# Mutating a nanobody against HypA

The target was the hydrogenase maturation factor HypA from Thermoanaerobaculaceae. The site was a largely helical surface, formed by the N-terminal helix together with a second helix and the loop after it.

Target sequence: MHETSIALEILKTSETVLAQHGGSRILRVKVAVGELSAVEPELLRYAWEAVTVGGPAEGSRLEVDFLPARQFCPTCGPVARAPGAWVPLCLSCGAPLLVEGGNELDLVQVEFEVDGEKP

Starting nanobody (VHH) sequence: DVQLQASGGGSVQAGGSLRLSCVASQNSEHLSIMGWYRQVPGSQRERVALIFGGLTFYAGSVEGRFTISRDNAKNSIYLQMNNLKPEDSAVYYCRALYGHSYWGQGTQVTVSS

Folding the sequences together gives this model.
């Protein structure tokens, strides 16, 4: 659902880019997806495979760069964490931690062939 | 298991119109991509149109001539095909995604010049 709508938007944009550059076949599409975007990368890849059938992106690879949200203390600086492991307070000073990033949903790259072009 | 029943194919002169219908055996409200595909013998299957909720997508070769629509109450999708050309001749298949990809049997469309 959420992933399906996103996959259709990526498809539309990618095929528009292909057409604008006179391309014949999409080889790879790279997207950046933030931890807080509520997008499951495996579901997005599944949706991509489904929506590309019968078009110039069929058989293409969807590469998903998963971007974790970062936590930092305004006084002490960045806090190391594993994805999904949230700590509300700074262990050094007790201040509430702030969150940066994690809302990305960006089309980063479309790799395509043009008839007669070699890599 | 989802069964898809496609109908509405036939023969028509170039410039004519046809309307394809596809009925799903399972409630298809809001949860799946549905679409139309076509295939000429010896060629790869071509995506013609997709629909998901309010979103539609068309192959460039049919944009402006074909319209996909959905009636959730009837578990059906439709393809209105206007200004048909001989190159639109193919077997048309409907497709639904309900966790799996399901395909209907084809319906033949033949456009004479």
């Amino acid at each position: 659902m959420h992933e399906t709508s996103i996959a259709l938007e990526i498809l539309k944009t990618s095929e528009t880019v292909l057409a604008q550059h006179g391309g014949s076949r999409i080889l790879r599409v790279k997207v950046a997806v933030g931890e807080l975007s509520a997008v499951e990368p495996e579901l997005l890849r599944y949706a991509w495979e489904a929506v590309t059938v019968g078009g110039p992106a069929e058989g293409s690879r969807l590469e998903v760069d998963f971007l974790p949200a970062r936590q930092f203390c305004p006084t002490c600086g960045p806090v190391a964490r594993a994805p999904g492991a949230w700590v509300p307070l700074c262990l050094s000073c007790g201040a509430p931690l702030l969150v940066e990033g994690g809302n990305e949903l960006d089309l980063v790259q479309v790799e395509f062939e043009v008839d007669g072009e070699k890599p | 298991d989802v069964q898809l029943q496609a109908s509405g194919g036939g023969s028509v002169q170039a410039g004519g119109s046809l309307r394809l219908s596809c009925v799903a055996s399972q409630n298809s409200e809001h949860l799946s991509i549905m679409g139309w595909y076509r295939q000429v013998p010896g060629s790869q299957r071509e995506r013609v149109a997709l629909i998901f909720g309010g979103l539609t997508f068309y192959a460039g070769s049919v944009e402006g001539r074909f319209t996909i629509s959905r009636d959730n109450a009837k578990n059906s999708i439709y393809l209105q095909m206007n200004n048909l050309k001989p190159e639109d001749s193919a077997v048309y298949y409907c497709r639904a995604l309900y966790g799996h990809s399901y395909w209907g049997q084809g319906t033949q469309v033949t456009v004479s010049s």

All structures and binding effects were predicted by computation, and none was measured. Numbering runs sequentially along each chain, without an antibody scheme, and every mutation was in the binder.

At the start, binder I33 in CDR1 and F52, L55 and F57 in CDR2 lay along the target's first helix. Binder Y37, L50, R95, G99 and W103 met the stretch from target Y46 to V53. Framework R47 spanned both regions, forming a salt bridge with target E15 and hydrogen bonds to the backbone of target V51 and G54.

## 1. F52Y and L55I

Both mutations lay in CDR2, where F52 rested against target T4 and L8, and L55 against target S5 and L8. Predicted binding was stronger, and this candidate became the best design so far. Both new residues kept those contacts, while Y52 also reached target M1 and hydrogen-bonded to its backbone. The added hydroxyl plausibly anchored the ring at the start of the helix, though I55 may have contributed too.

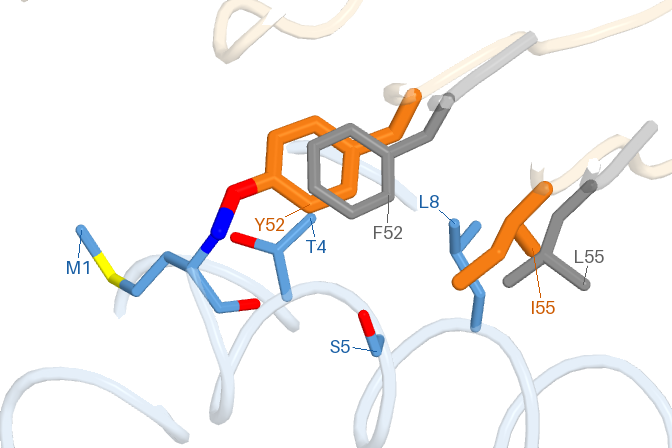
F52Y and L55I beside target M1, T4, S5 and L8, with old side chains gray, new ones orange and target residues blue. In every panel, a dashed line is a polar contact in that particular model; the text counts only contacts that most of the models share.

## 2. I55P and G99L

I55 touched target S5 and L8, and the backbone of G99 in CDR3 hydrogen-bonded to target Y46. The pair was predicted to impair binding, and no reliable pose emerged. Proline restricts the backbone and leucine lacks glycine's flexibility, so either loop may have been distorted.

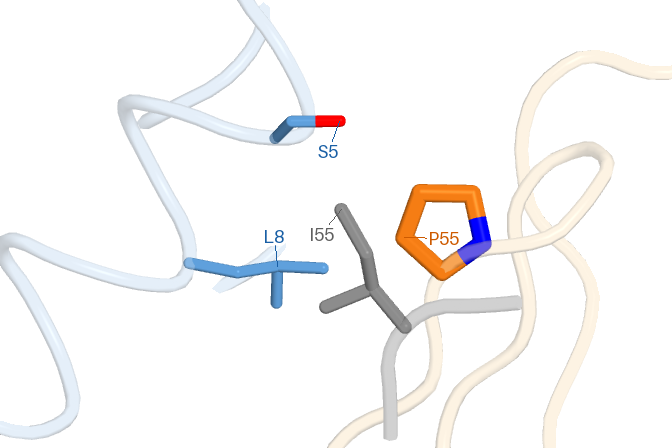
I55P beside target S5 and L8.

## 3. L31N and L50H

L31 in CDR1 only grazed target M1, whereas L50 in CDR2 sat against target V51. By the model, this candidate was much less likely to bind. Its placement was uncertain, but burying a polar histidine against valine is a plausible cost.

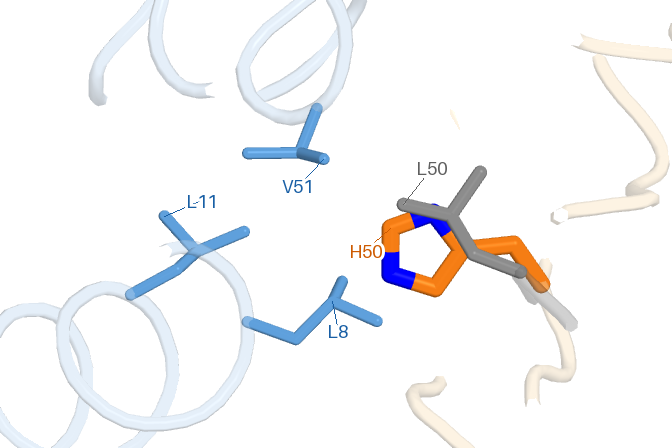
L50H near target L8, L11 and V51.

## 4. Y52V and F57K

Y52 bonded to the backbone of target M1 and covered M1, T4 and L8, while F57 lay on target L11, K12 and E15. Predicted binding was greatly reduced, with no dependable structure to inspect. Losing both rings probably uncovered part of the helix, and the lysine may have been repelled by target K12.

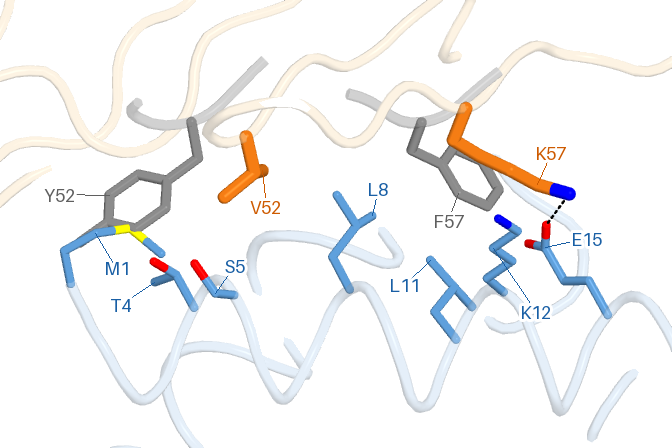
Y52V and F57K along target M1, T4, L8, L11, K12 and E15.

## 5. Y52F and I55D

This candidate removed the hydroxyl from Y52, which bonded to target M1, and put a charge in place of I55, next to target S5 and L8. It was predicted to destabilize the complex severely, and its pose was unresolved. Because the starting design had accommodated F52, suspicion fell mainly on the aspartate, which is costly to strip of water beside a leucine.

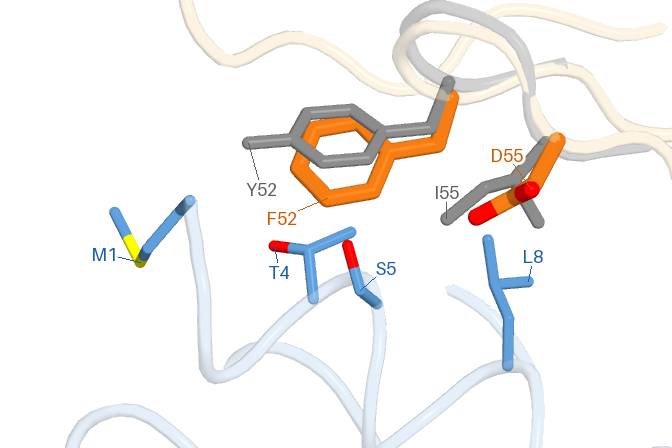
Y52F and I55D overlaid on the earlier design's pose, with target M1, T4, S5 and L8.

## 6. I33V and F57R

I33 contacted target T4, and F57 covered target L11, K12 and E15. Predicted binding was far weaker, and the new contacts could not be assigned. Arginine may have been a poor substitute for a nonpolar ring near target K12, while the shorter valine may have left a gap.

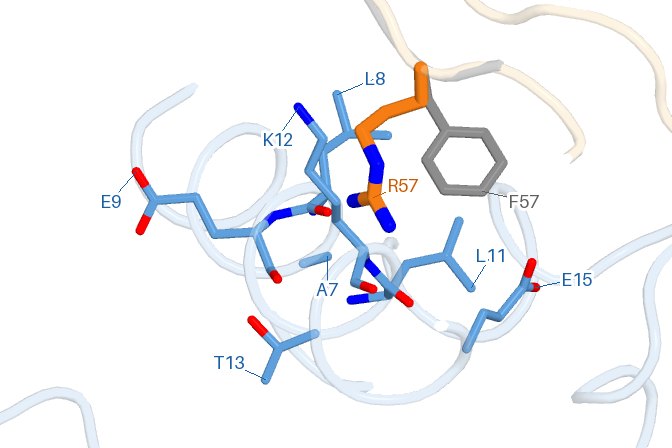
F57R superimposed on the earlier design's pose, near target L8, L11, K12 and E15.

## 7. R95I and L97Y

In CDR3, R95 hydrogen-bonded to the backbone of target A50 and leaned on V53, while L97 brushed target Y46 and A50. The mutations were predicted to impair binding sharply. No trustworthy pose resulted, but isoleucine cannot make arginine's side-chain hydrogen bond, and the tyrosine may have added crowding.

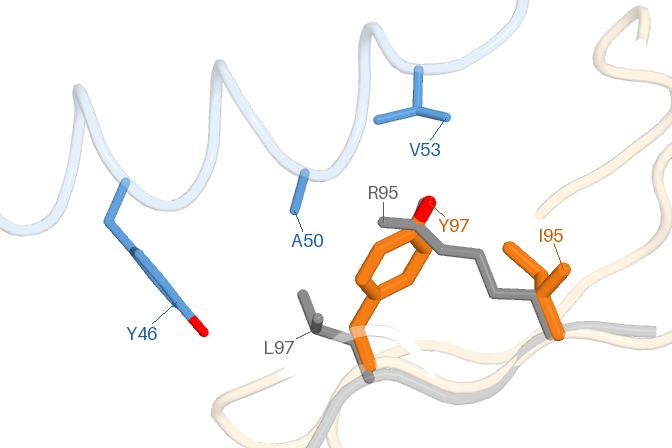
R95I and L97Y placed on the earlier design's pose, with target Y46, A50 and V53.

## 8. I33T and G99M

I33 lay against target T4, and G99 bonded through its backbone to target Y46. Predicted binding was reduced. T33 made only glancing contact with T4, whereas M99 kept the backbone bond. This suggested that the smaller, more polar threonine cost some packing, although a penalty from methionine could not be excluded.

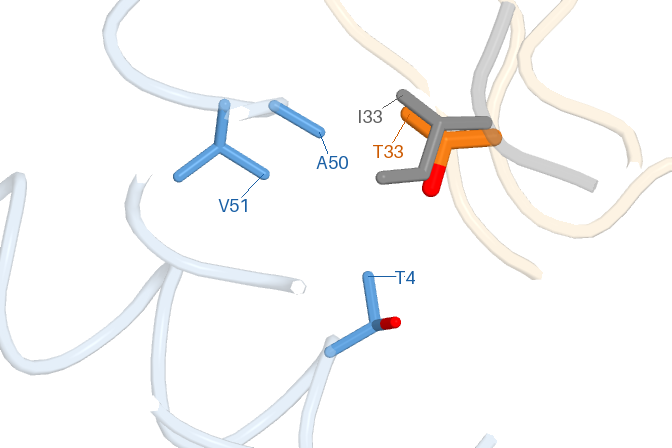
I33T near target T4, A50 and V51.

## 9. I55Y and G99M

Here the same mutation of G99, the partner of target Y46, came with a replacement for I55, which met target S5 and L8. The model made this candidate far less likely to bind and could not place it reliably. Since M99 had kept its bond in candidate 8, the bulky tyrosine was the likelier cause.

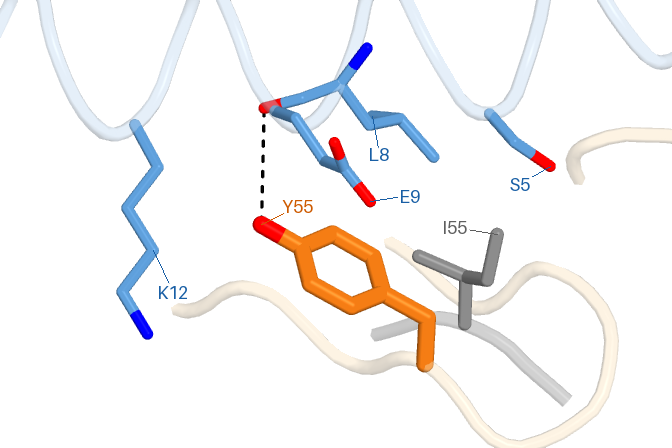
I55Y beside target S5, L8, E9 and K12.

## 10. I33Y and R95V

I33 touched target T4, while R95 engaged target V53 and the A50 backbone. A large destabilization of the complex was predicted, and the binding geometry was unclear. Tyrosine may have been too large for position 33, and valine offered neither the reach nor the hydrogen-bonding group of arginine.

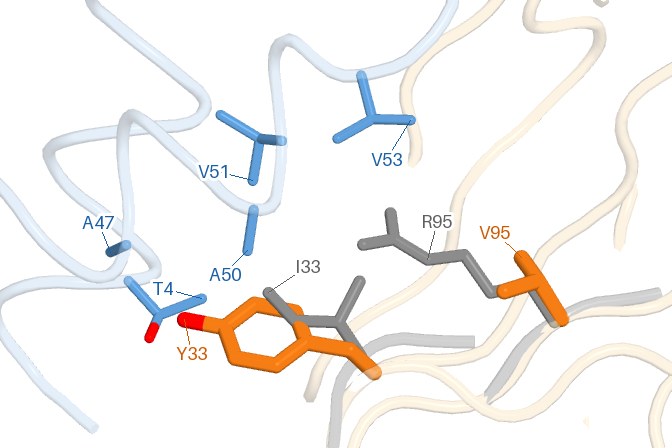
I33Y and R95V overlaid on the earlier design's pose, near target T4, A50, V51 and V53.

## 11. L31F and I33L

Both mutations were in CDR1, where L31 skimmed target M1 and I33 rested on target T4. Predicted binding improved, making this the best design so far. L33 now lay against target A50 and V51, while F31 had no persistent target contact. Leucine matches isoleucine in size but branches farther from the backbone, which probably suited this nonpolar patch on the second helix. An indirect contribution from F31 remained possible.

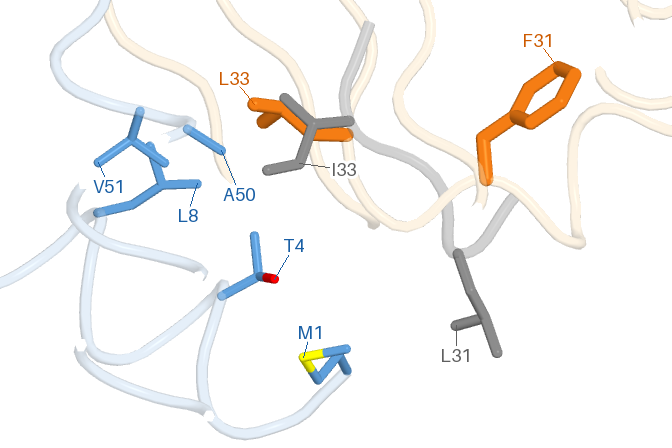
L31F and I33L with target M1, T4, L8, A50 and V51.

## 12. T56G and F57D

In CDR2, T56 had no lasting contact with the target, and F57 lay over target L11 and K12. Predicted binding was much weaker. D57 touched target L8 instead, binder I55 lost S5 and L8, and binder L33 lost V51, although binder R95 gained packing against A50. Swapping the ring for a short acid, perhaps together with glycine's flexibility, seemed to unsettle the neighboring interface.

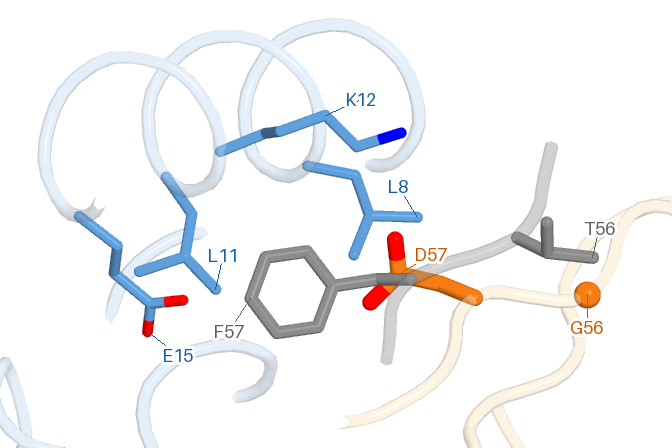
T56G and F57D near target L8, L11, K12 and E15.

## 13. T56P and L97M

T56 had no regular partner on the target, while L97 by now rested on target Y46. These mutations were predicted to impair binding greatly, leaving no credible pose. Contacts did not explain the result, but proline might have bent the backbone between binder I55 and F57.

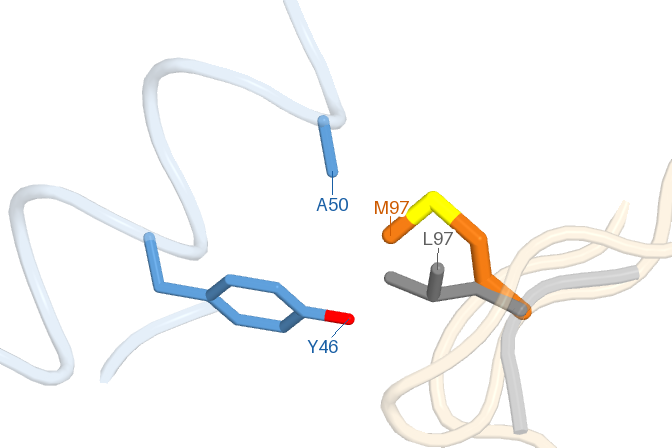
L97M superimposed on the earlier design's pose, beside target Y46 and A50.

## 14. L33R and F57V

L33 sat against target A50 and V51, and F57 against target L11 and K12. This candidate was far less likely to bind, by the model, and its orientation was uncertain. Arginine probably brought a long, charged side chain into a nonpolar space, while valine could cover less of the helix than phenylalanine.

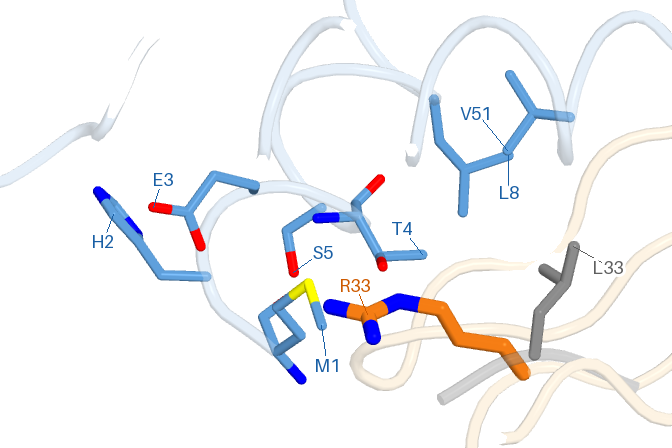
L33R placed on the earlier design's pose, near target M1, T4, L8 and V51.

## 15. L50G and F57L

L50 contacted target V51, and F57 contacted target L11 and K12. The pair was predicted to destabilize the complex. G50 made no consistent contact, and L57 kept only K12. Binder L33 and Y52 gained target L8, and binder S32 gained T4, but L33 left A50, and the hydrogen bonds from binder R47 to V51 and from Y52 to M1 disappeared. The binder apparently shifted to make up for the missing bulk.

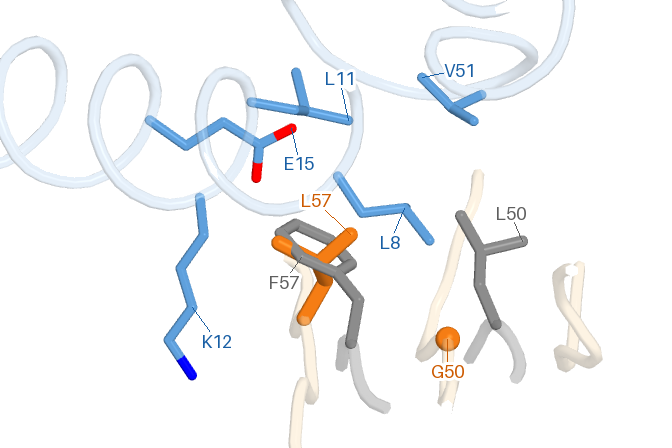
L50G and F57L with target L8, L11, K12, E15 and V51.

## 16. Y52F and I55D

The mutations of candidate 5 recurred, now alongside F31 and L33. Y52 bonded to target M1 and touched M1, T4 and S5, while I55 met target S5 and L8. Predicted binding was again far weaker, with no settled pose. The altered CDR1 evidently did not offset the likely cost of a buried charge and a missing hydroxyl.

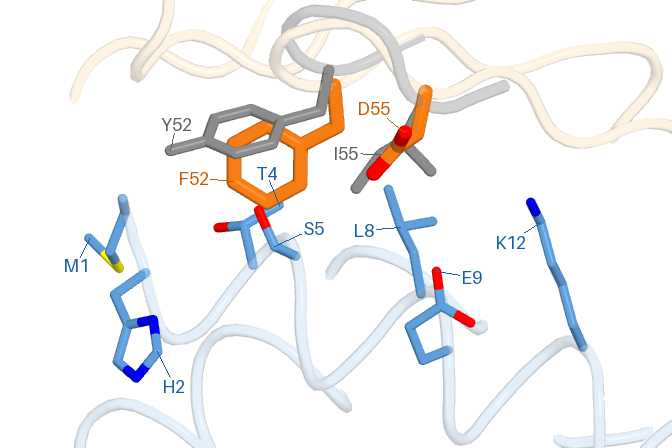
Y52F and I55D overlaid on the earlier design's pose, near target M1, T4, S5, L8 and E9.

## 17. S32Y and L97H

S32 in CDR1 lightly touched target T4, and L97 in CDR3 lay on target Y46. The mutations were predicted to stabilize the complex and were carried forward in the best design so far. H97 rested against target A50, Y32 had no sustained target contact, and binder G99 lost its bond to Y46. These contacts did not clearly explain the gain, though histidine may have seated CDR3 better, or tyrosine may have supported CDR1.

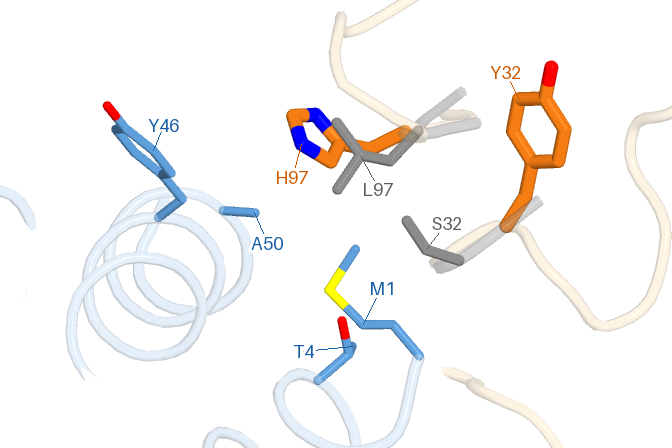
S32Y and L97H with target M1, T4, Y46 and A50.

## 18. Y52F and F57R

Y52 bonded to target M1 and contacted M1, T4 and S5, while F57 spanned target L11, K12 and E15. Predicted binding was sharply reduced. F52 touched T4 and L8 without the hydrogen bond, and R57 touched only L8. Binder Y37 gained contact with target G54, and binder G99 recovered its bond to Y46, but these apparently could not replace the lost grip along the first helix.

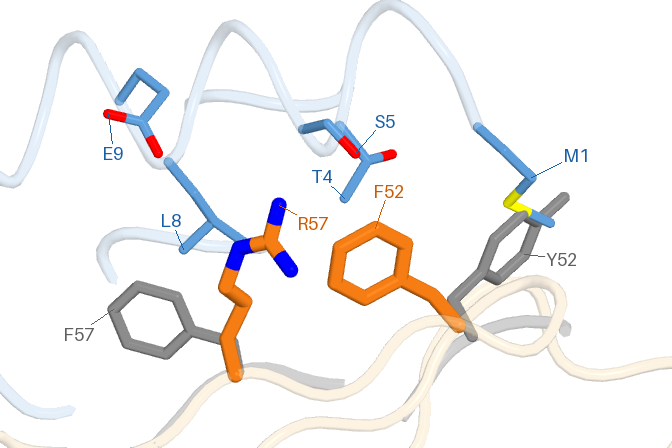
Y52F and F57R, with the old binder overlaid on the new pose, near target M1, T4, S5, L8 and E9.

## The final design and what the target wants

Candidate 17 was the best overall. It carried L31F, S32Y, I33L, F52Y, L55I and L97H, and its predicted binding was far stronger than that of the starting design, with a confidently modelled interface.

Final sequence: DVQLQASGGGSVQAGGSLRLSCVASQNSEHFYLMGWYRQVPGSQRERVALIYGGITFYAGSVEGRFTISRDNAKNSIYLQMNNLKPEDSAVYYCRAHYGHSYWGQGTQVTVSS

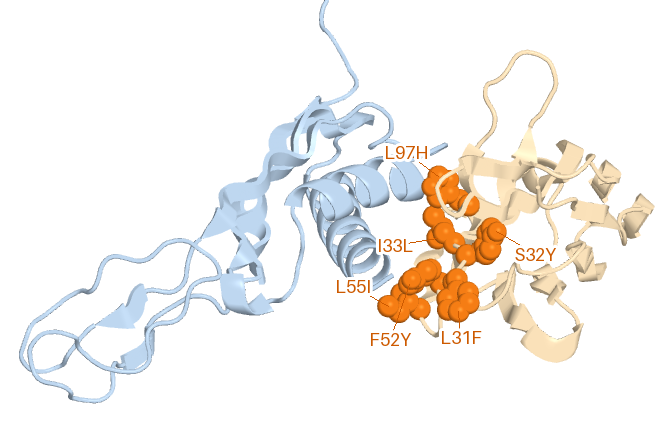
The whole final complex, with the target pale blue, the binder pale orange and side chains that differ from the start as orange spheres.

Along the target's first helix, the predictions favored a closely fitting, largely nonpolar CDR2. That meant tyrosine at binder position 52 to bond with the target M1 backbone, a branched aliphatic residue at 55 against target S5 and L8, and phenylalanine at 57 across target L11, K12 and E15. Every candidate that replaced F57 had weaker predicted binding. Binder L50 linked the helices through target L8 and V51, and the backbone of binder T56 bonded to target K12.

On the second helix and its loop, the predictions favored leucine at binder position 33 against target A50 and V51, with binder H97 on A50 and Y37 on V53. Charged residues fitted where they had polar partners: binder R95 with the A50 backbone, and binder R47, which was never mutated, with E15 and the target backbone. Any benefit from the aromatic residues at binder positions 31 and 32 was probably indirect.

The predictions disfavored charge at binder positions 33, 55 and 57, large rings at 33 and 55, proline at 55 or 56, and the loss of L50 or R95. Because mutations always came in pairs, these preferences for individual positions remain inferences.